User: How does this 64-residue minibinder sit on its target, a thioesterase domain-containing protein from Alphaproteobacteria?

Target: MCRMTTDLPKPPPHPKQLGEADLLDGWIVGESHFYLLRVQYEDTDAGGIVYHSNYISFAERARSACLRCLDIRQEDALAALQGGDETAVMLVVRRVEVDFVMAAGLGTPLCVETRMLKLGGASMKLQQTITNFENGHILARLLVDIGCVAPNLDGGKRPRRMPSVLADRLRQALSD

Starting binder: GPKRTVSIYFLVRDGDEIKEIKMIFPATGLTDAQIDRRAAAIAAAQIKLFSRRGIEYLSHRVVK

Predicted structure:
């Protein structure tokens, strides 16, 4: 070894030099999950500005990434439901409230911060904030009500108590 | 394979207080090289978030 490299912290690589797989599921710090994505052509209107409904989609991607950070795989839950597992549940959005604060253009790096405001027996409430990752400007704020449900024999869905594994992981990771 | 989670411990200054903040990310199935790349990417992103909140980054370490 020709020199000591531990005297100063190495500068981190610039985010745009990193592949999508490097940040795929985001990360958890404190009570928050963070997820990064970049605005693509498909996310914008003819004027190159993010169509406002796509902020809801970005938030959904972040919630999915958060579950995967907690080792909760949506494909496993779907397979259990399709296989008739009577203990299987699904998480469904019951309500989304969105405050659209500022526009973002093509190529903008976005950061979605997800926090859990409340965890009930068969429900949870999330706060999600979408910012421009380069400058920190808030683009949208969301309040999301999520229900835990299971299929009825008649094809409908009804509330189902959240499995303890899921509830414990959410509480441990996203609660103070 | 067994579930794997990697930790990053940030040493930061928040006002007059120096403190350590723990961050985690999933690493199940990743090689050491993939972990190093992901840790570097996530650390860079989190350092920027600290700066926006007025939290001064001092150093960090990765625990595999």
């Amino acid at each position: 070894m020709c020199r000591m490299t531990t005297d100063l912290p190495k500068p981190p690589p610039h985010p745009k030099q990193l592949g999508e797989a490097d940040l795929l599921d985001g990360w958890i710090v404190g009570e928050s999950h963070f997820y990064l994505l970049r605005v693509q052509y498909e996310d914008t209107d003819a004027g190159g500005i993010v169509y406002h409904s796509n902020y809801i989609s970005f938030a959904e991607r972040a919630r999915s990434a958060c579950l995967r950070c907690l080792d909760i795989r949506q494909e496993d839950a779907l397979a259990a439901l399709q296989g008739g597992d009577e203990t299987a549940v699904m998480l469904v959005v019951r309500r989304v409230e969105v405050d659209f604060v500022m526009a973002a253009g093509l190529g903008t790096p976005l950061c979605v911060e997800t926090r859990m405001l409340k965890l009930g027996g068969a429900s949870m409430k999330l706060q999600q904030t979408i910012t421009n990752f380069e400058n920190g400007h808030i683009l949208a704020r969301l309040l999301v009500d999520i229900g835990c449900v299971a299929p009825n024999l008649d094809g409908g869905k009804r509330p189902r108590r959240m499995p303890s594994v899921l509830a414990d992981r959410l509480r441990q990771a996203l609660s103070d | 394979g067994p579930k794997r989670t990697v930790s990053i411990y940030f040493l930061v200054r928040d006002g007059d207080e120096i403190k350590e903040i723990k961050m985690i990310f999933p690493a199940t199935g990743l090689t050491d090289a993939q972990i190093d790349r992901r840790a570097a990417a996530i650390a860079a992103a989190q350092i920027k978030l600290f700066s926006r909140r007025g939290i001064e980054y001092l150093s960090h370490r990765v625990v595999k």

Expert: Every structure and binding outcome here comes from computation, not experiment. The binder's second strand pairs with the target's backbone at I28, while its first helix lies across target L23, W27, V29, F34 and F133. This design is our first baseline.

User: With I24→M, would the binder hold the target more firmly?

Expert: No, about as firmly, by prediction. Both residues touch target I28 from the binder's second strand and share a backbone hydrogen bond with it, which needs no particular side chain. I24 stays.

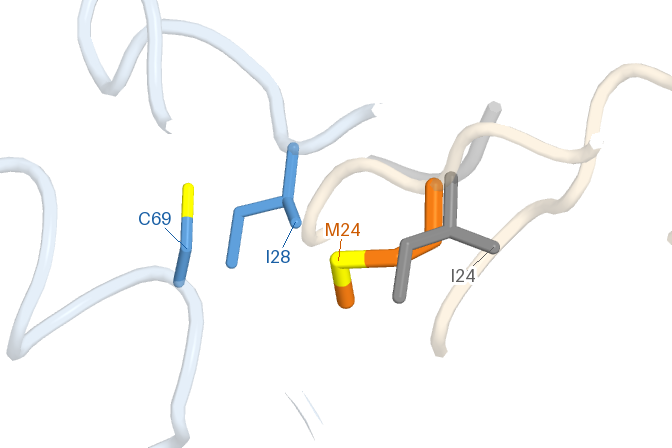
Binder I24→M near target I28 and C69, with the old side chain gray, the new one orange and target residues blue. In every panel, a dashed line is a polar contact in that particular model; the text counts only contacts that most of the models share.

User: Is the effect of K3→F on affinity positive, negative or null?

Expert: Positive, in the prediction. In a binder loop, lysine rests against target D71 but brings its positive charge near target R169. Phenylalanine keeps the D71 contact without that repulsion, which probably explains the gain, although binder Q46 loses touch with target V29. K3→F joins the baseline.

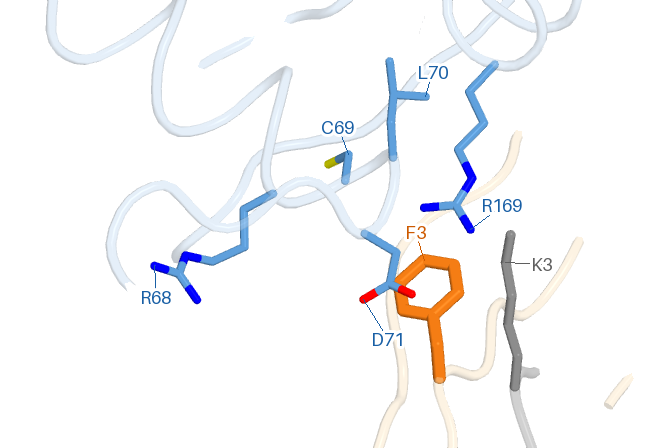
Binder K3→F with target R68, C69, L70, D71 and R169.

User: Would an M23→A variant lose grip on the target?

Expert: No, its predicted grip tightens greatly. Methionine on the second strand meets target W27 and V29; alanine keeps V29, and binder Q46 regains its own contact with that valine. Removing bulk may let strand and helix settle better against the target. M23→A is carried forward.

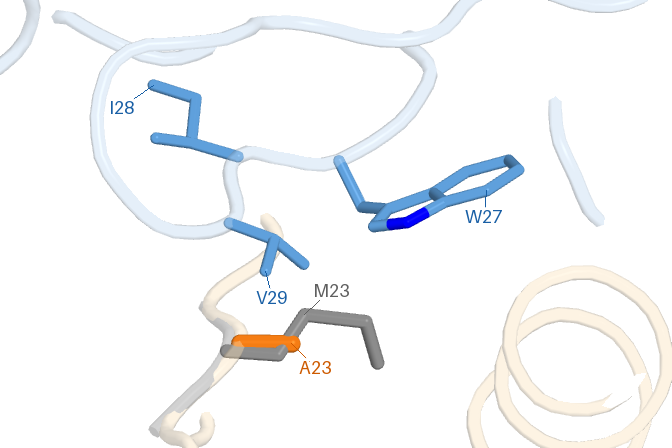
Binder M23→A beside target W27, I28 and V29, with the old binder laid onto the new pose.

User: Could I35→Y give a tighter hold?

Expert: No, the modelled hold is looser. Neither residue at this first-helix position makes steady target contact. Binder I24 stops nestling against target I28, so the effect may be indirect, but the contacts leave its cause unclear. I35 stays.

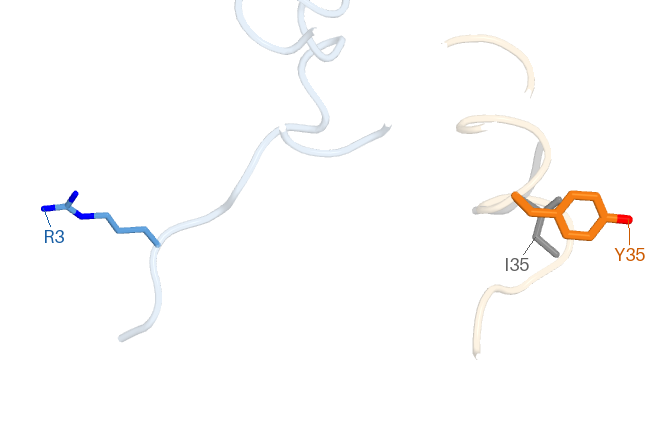
Binder I35→Y with target R3.

User: Would the binder hold on more firmly with I42→W?

Expert: No, it is predicted to hold far less firmly. Isoleucine in the first helix fits against target L23 and W27. Tryptophan keeps L23 and hydrogen-bonds to the target's A21 backbone, but gives up W27. Despite some new contacts elsewhere, binder R37 and R38 lose their polar bonds to target D22. The large ring seems to disturb the helix's seating, and I42 stays.

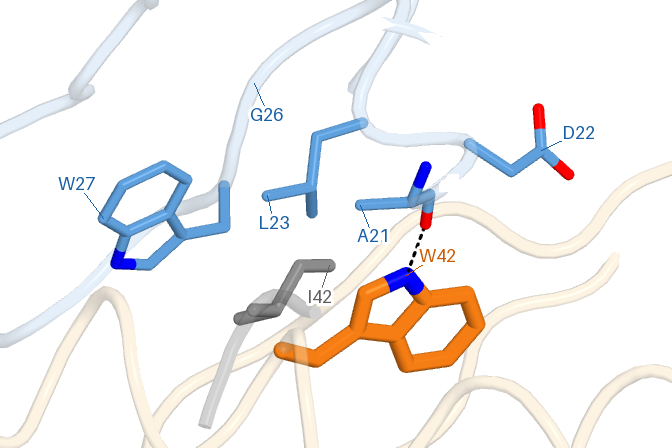
Binder I42→W among target A21, D22, L23, G26 and W27.

User: Does L49→A raise affinity, lower it or leave it alone?

Expert: It lowers predicted affinity sharply. Leucine reaches from the first helix to target F34 and F133, whereas alanine makes no steady contact, presumably leaving those rings poorly covered. Binder R53 also loses its salt bridge to target E113, and binder F25 its contact with target W27. L49 stays.

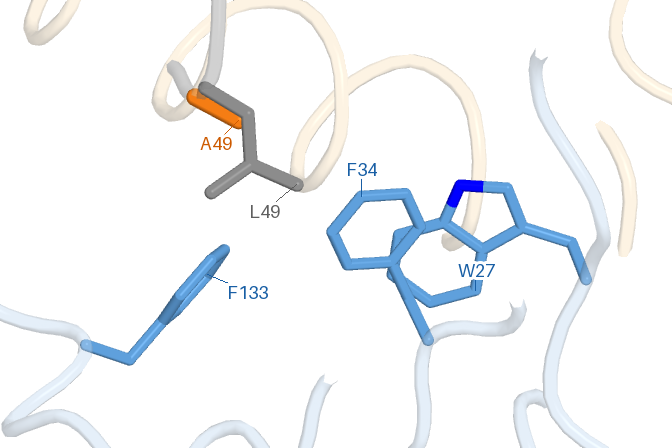
Binder L49→A facing target W27, F34 and F133.

User: If the next step is R37→E, does the binder lose grip?

Expert: No, its computed grip stays about the same. Arginine on the first helix forms a salt bridge with target D22, while glutamate has no steady partner. That bridge apparently adds little, as is common for charge pairs exposed to water. The baseline is unchanged.

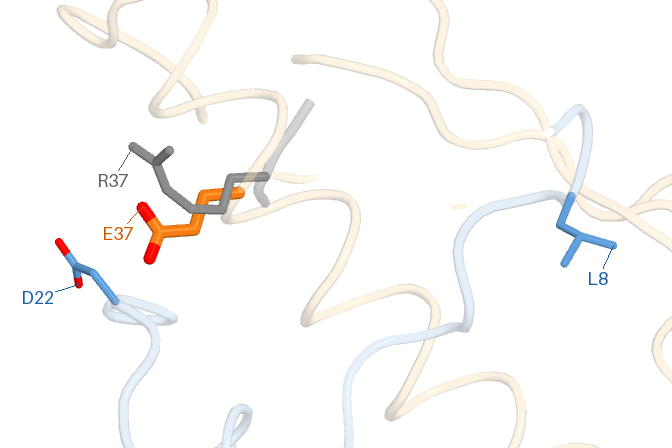
Binder R37→E with target L8 and D22.

User: Could R37→M tighten the hold?

Expert: No, the expected hold is similar. Methionine trades the bridge to target D22 for a nonpolar contact with target L18, without evident benefit. R37 stays.

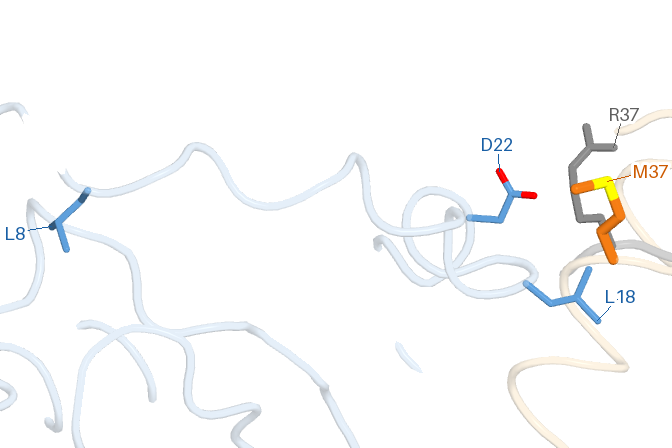
Binder R37→M with target L8, L18 and D22.

User: With L49→F, would the binder attach more firmly?

Expert: No, far less firmly in the model. Phenylalanine keeps leucine's contacts with target F34 and F133 and adds target W27 and C111. However, binder Q46 parts from target V29, and the bridge from binder R53 to target E113 breaks, as it does with alanine. This spot seems to need something of leucine's size and shape, so touching more residues need not help. L49 remains.

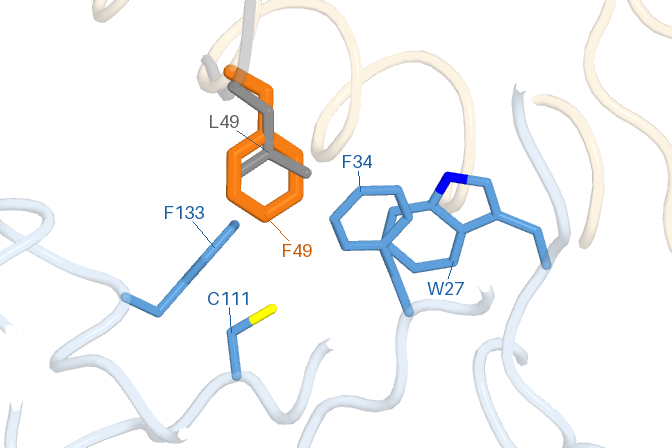
Binder L49→F among target W27, F34, C111 and F133.

User: Is A23→S positive, negative or neutral for affinity?

Expert: Strongly negative, by prediction. Serine keeps the contact with target V29 and hydrogen-bonds to the target's I28 backbone, but the pose shifts. New contacts form, including a backbone bond between binder K22 and target G30, while binder F25, P26 and R38 lose interactions with target W27, D25 and D22, respectively. Satisfying the hydroxyl may pull the binder into a poorer arrangement. A23 stays.

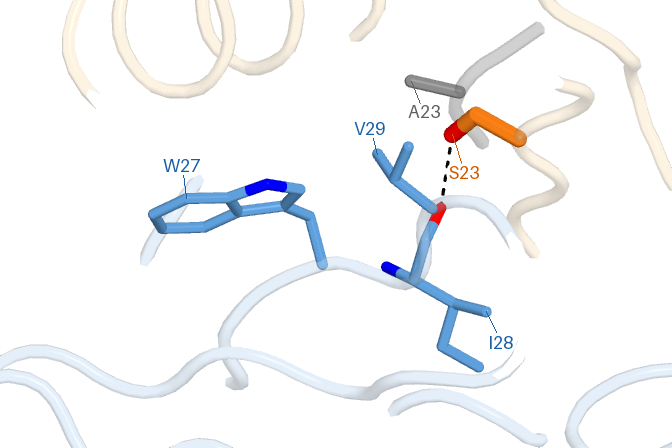
Binder A23→S beside target W27, I28 and V29.

User: Would F25→Y loosen the grip?

Expert: No, the predicted grip is much the same. Either ring on the second strand lies against target W27, and the added hydroxyl finds no target partner. Binder Q46 loses contact with target V29 at no clear cost. The baseline keeps F25.

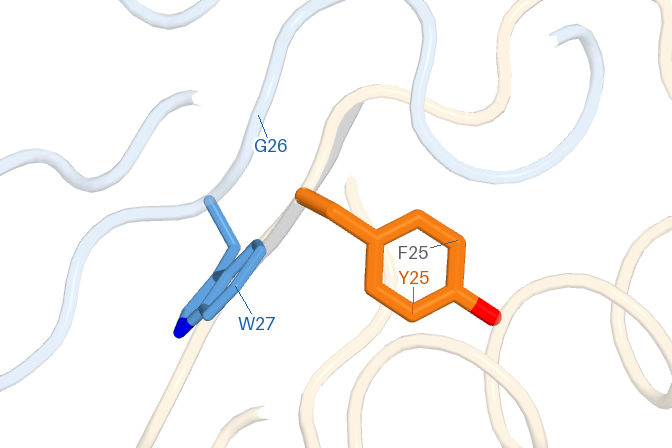
Binder F25→Y next to target G26 and W27.

User: Could A33→Y strengthen the hold?

Expert: No, the modelled hold stays similar. Neither residue at this first-helix position steadily touches the target, and a new contact between binder A41 and target L18 brings no clear gain. A33 stays.

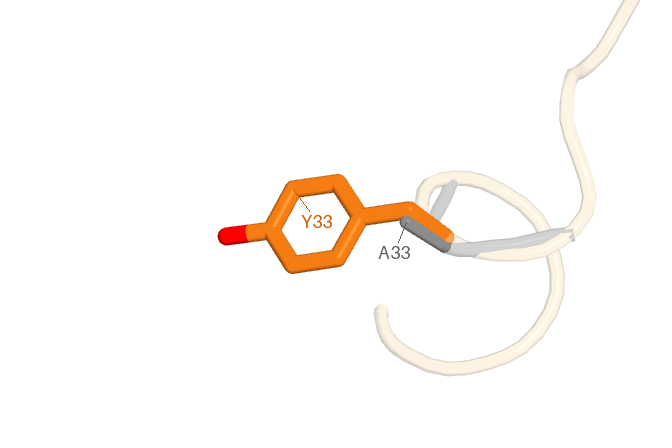
Binder A33→Y, with the old binder laid onto the new pose and no target residue close enough to draw.

User: Would R37→V make the binder hold more firmly?

Expert: No, it is expected to hold about as firmly. Valine only grazes target D22, where arginine forms its bridge. With acidic, long nonpolar and short branched replacements all faring alike, the position looks tolerant. R37 remains.

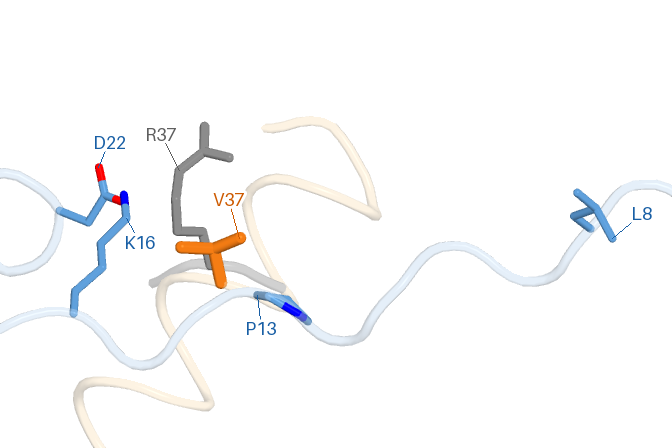
Binder R37→V with target L8, P13, K16 and D22.

User: Is the effect of Q34→E on affinity positive, negative or null?

Expert: Null, as computed. Neither side chain has a lasting target contact from this part of the first helix. Binder R37 loses its bridge to target D22, again suggesting that the bridge is dispensable. Q34 stays.

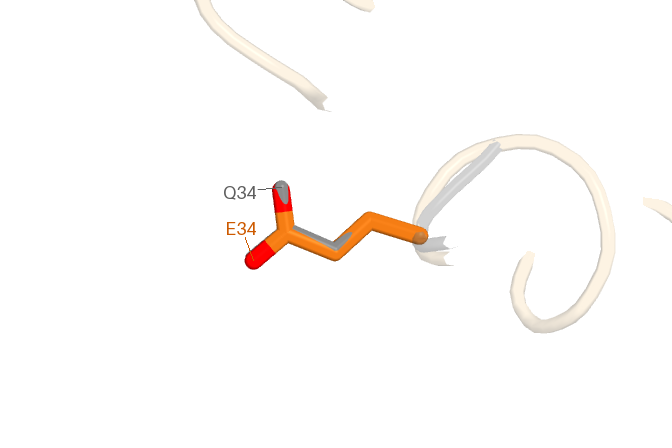
Binder Q34→E, with the old binder overlaid on the new pose and no target residue near enough to show.

User: Would a P26→N variant lose grip?

Expert: No, its predicted grip tightens. Proline on the second strand touches target D25 and C69. Asparagine keeps C69 and hydrogen-bonds to target D71 and the backbone of target R68. Binder F3 also gains contact with target L70 and R169, and binder R38 forms a salt bridge with target D25.

These gains appear to outweigh the links that binder F25, R37 and I42 lose to target W27, D22 and L23, respectively. An amide can donate hydrogen bonds, which proline cannot, and that plausibly suits this polar edge. P26→N enters the baseline.

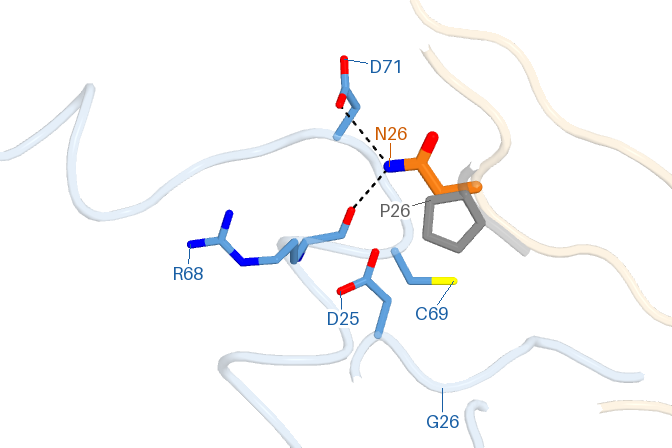
Binder P26→N among target D25, G26, R68, C69 and D71.

User: Could I24→T give a tighter hold?

Expert: No, the predicted hold is similar. Threonine preserves the backbone hydrogen bond to target I28, as methionine does, so strand pairing seems to matter more here than the side chain. I24 stays.

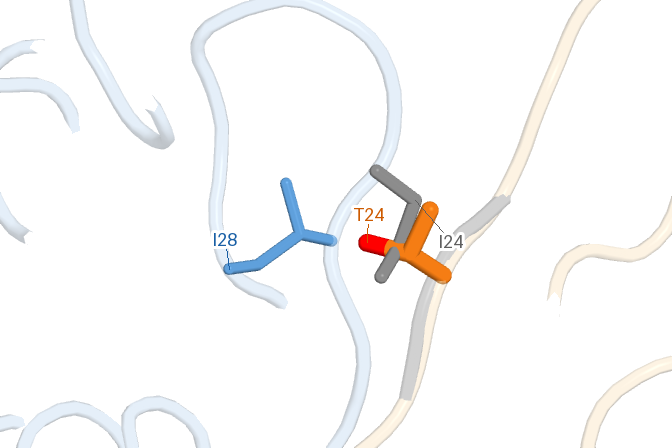
Binder I24→T opposite target I28.

User: With A23→V, would the binder hold on more firmly?

Expert: No, less firmly in the model. Alanine only brushes target W27, I28 and V29 in this baseline, while valine presses against W27 and V29. Binder N26 loses its hydrogen bond to target D71, and binder Q46 its contact with target V29. Taken with methionine and serine, this suggests the position needs to be both small and nonpolar. A23 stays.

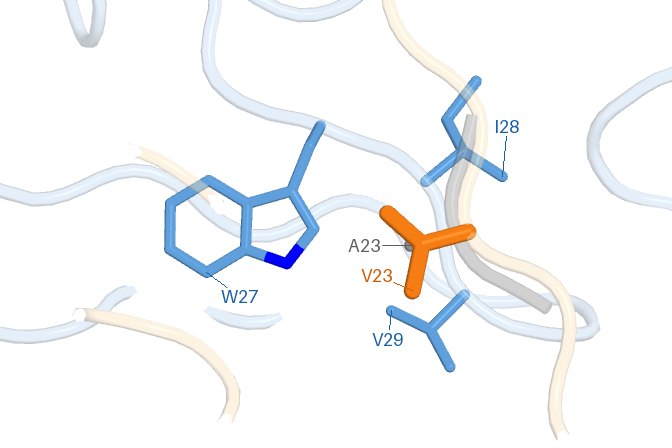
Binder A23→V beside target W27, I28 and V29.

User: Which design ranks best overall?

Expert: The one carrying K3→F/M23→A/P26→N. It is predicted to bind far better than the start, and its interface is modelled with confidence.

Its sequence: GPFRTVSIYFLVRDGDEIKEIKAIFNATGLTDAQIDRRAAAIAAAQIKLFSRRGIEYLSHRVVK

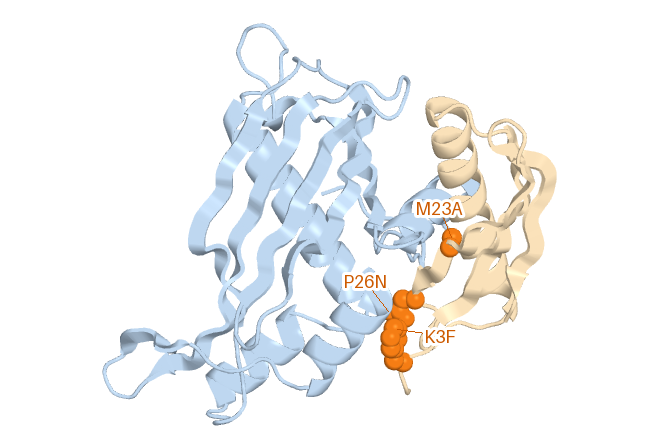
The whole final complex, with the target pale blue, the binder pale orange and the K3→F/M23→A/P26→N side chains as orange spheres.

User: What does this target want from a binder?

Expert: The predictions favor a paired strand beside a closely fitted hydrophobic helix. On the helix, they prefer medium aliphatic side chains: binder I42 against target W27, and binder L49 against target F34, C111 and F133. Around these, binder Q46 hydrogen-bonds to target W27, binder R52 bonds to the backbone of target F133 and E134, and binder R38 and R53 pair with target D25 and E113, though no substitution tests those four directly.

On the strand, they favor alanine at binder position 23, a backbone bond from position 24 to target I28, and a hydrogen-bonding asparagine at 26. At binder position 3, uncharged phenylalanine beats lysine. Binder positions 25, 33, 34 and 37 are indifferent to the substitutions tried.

In the binder, the predictions argue against positive charge near target R169, bulk or a hydroxyl at 23, tyrosine at 35, tryptophan at 42, and either a much smaller side chain or an aromatic ring at 49.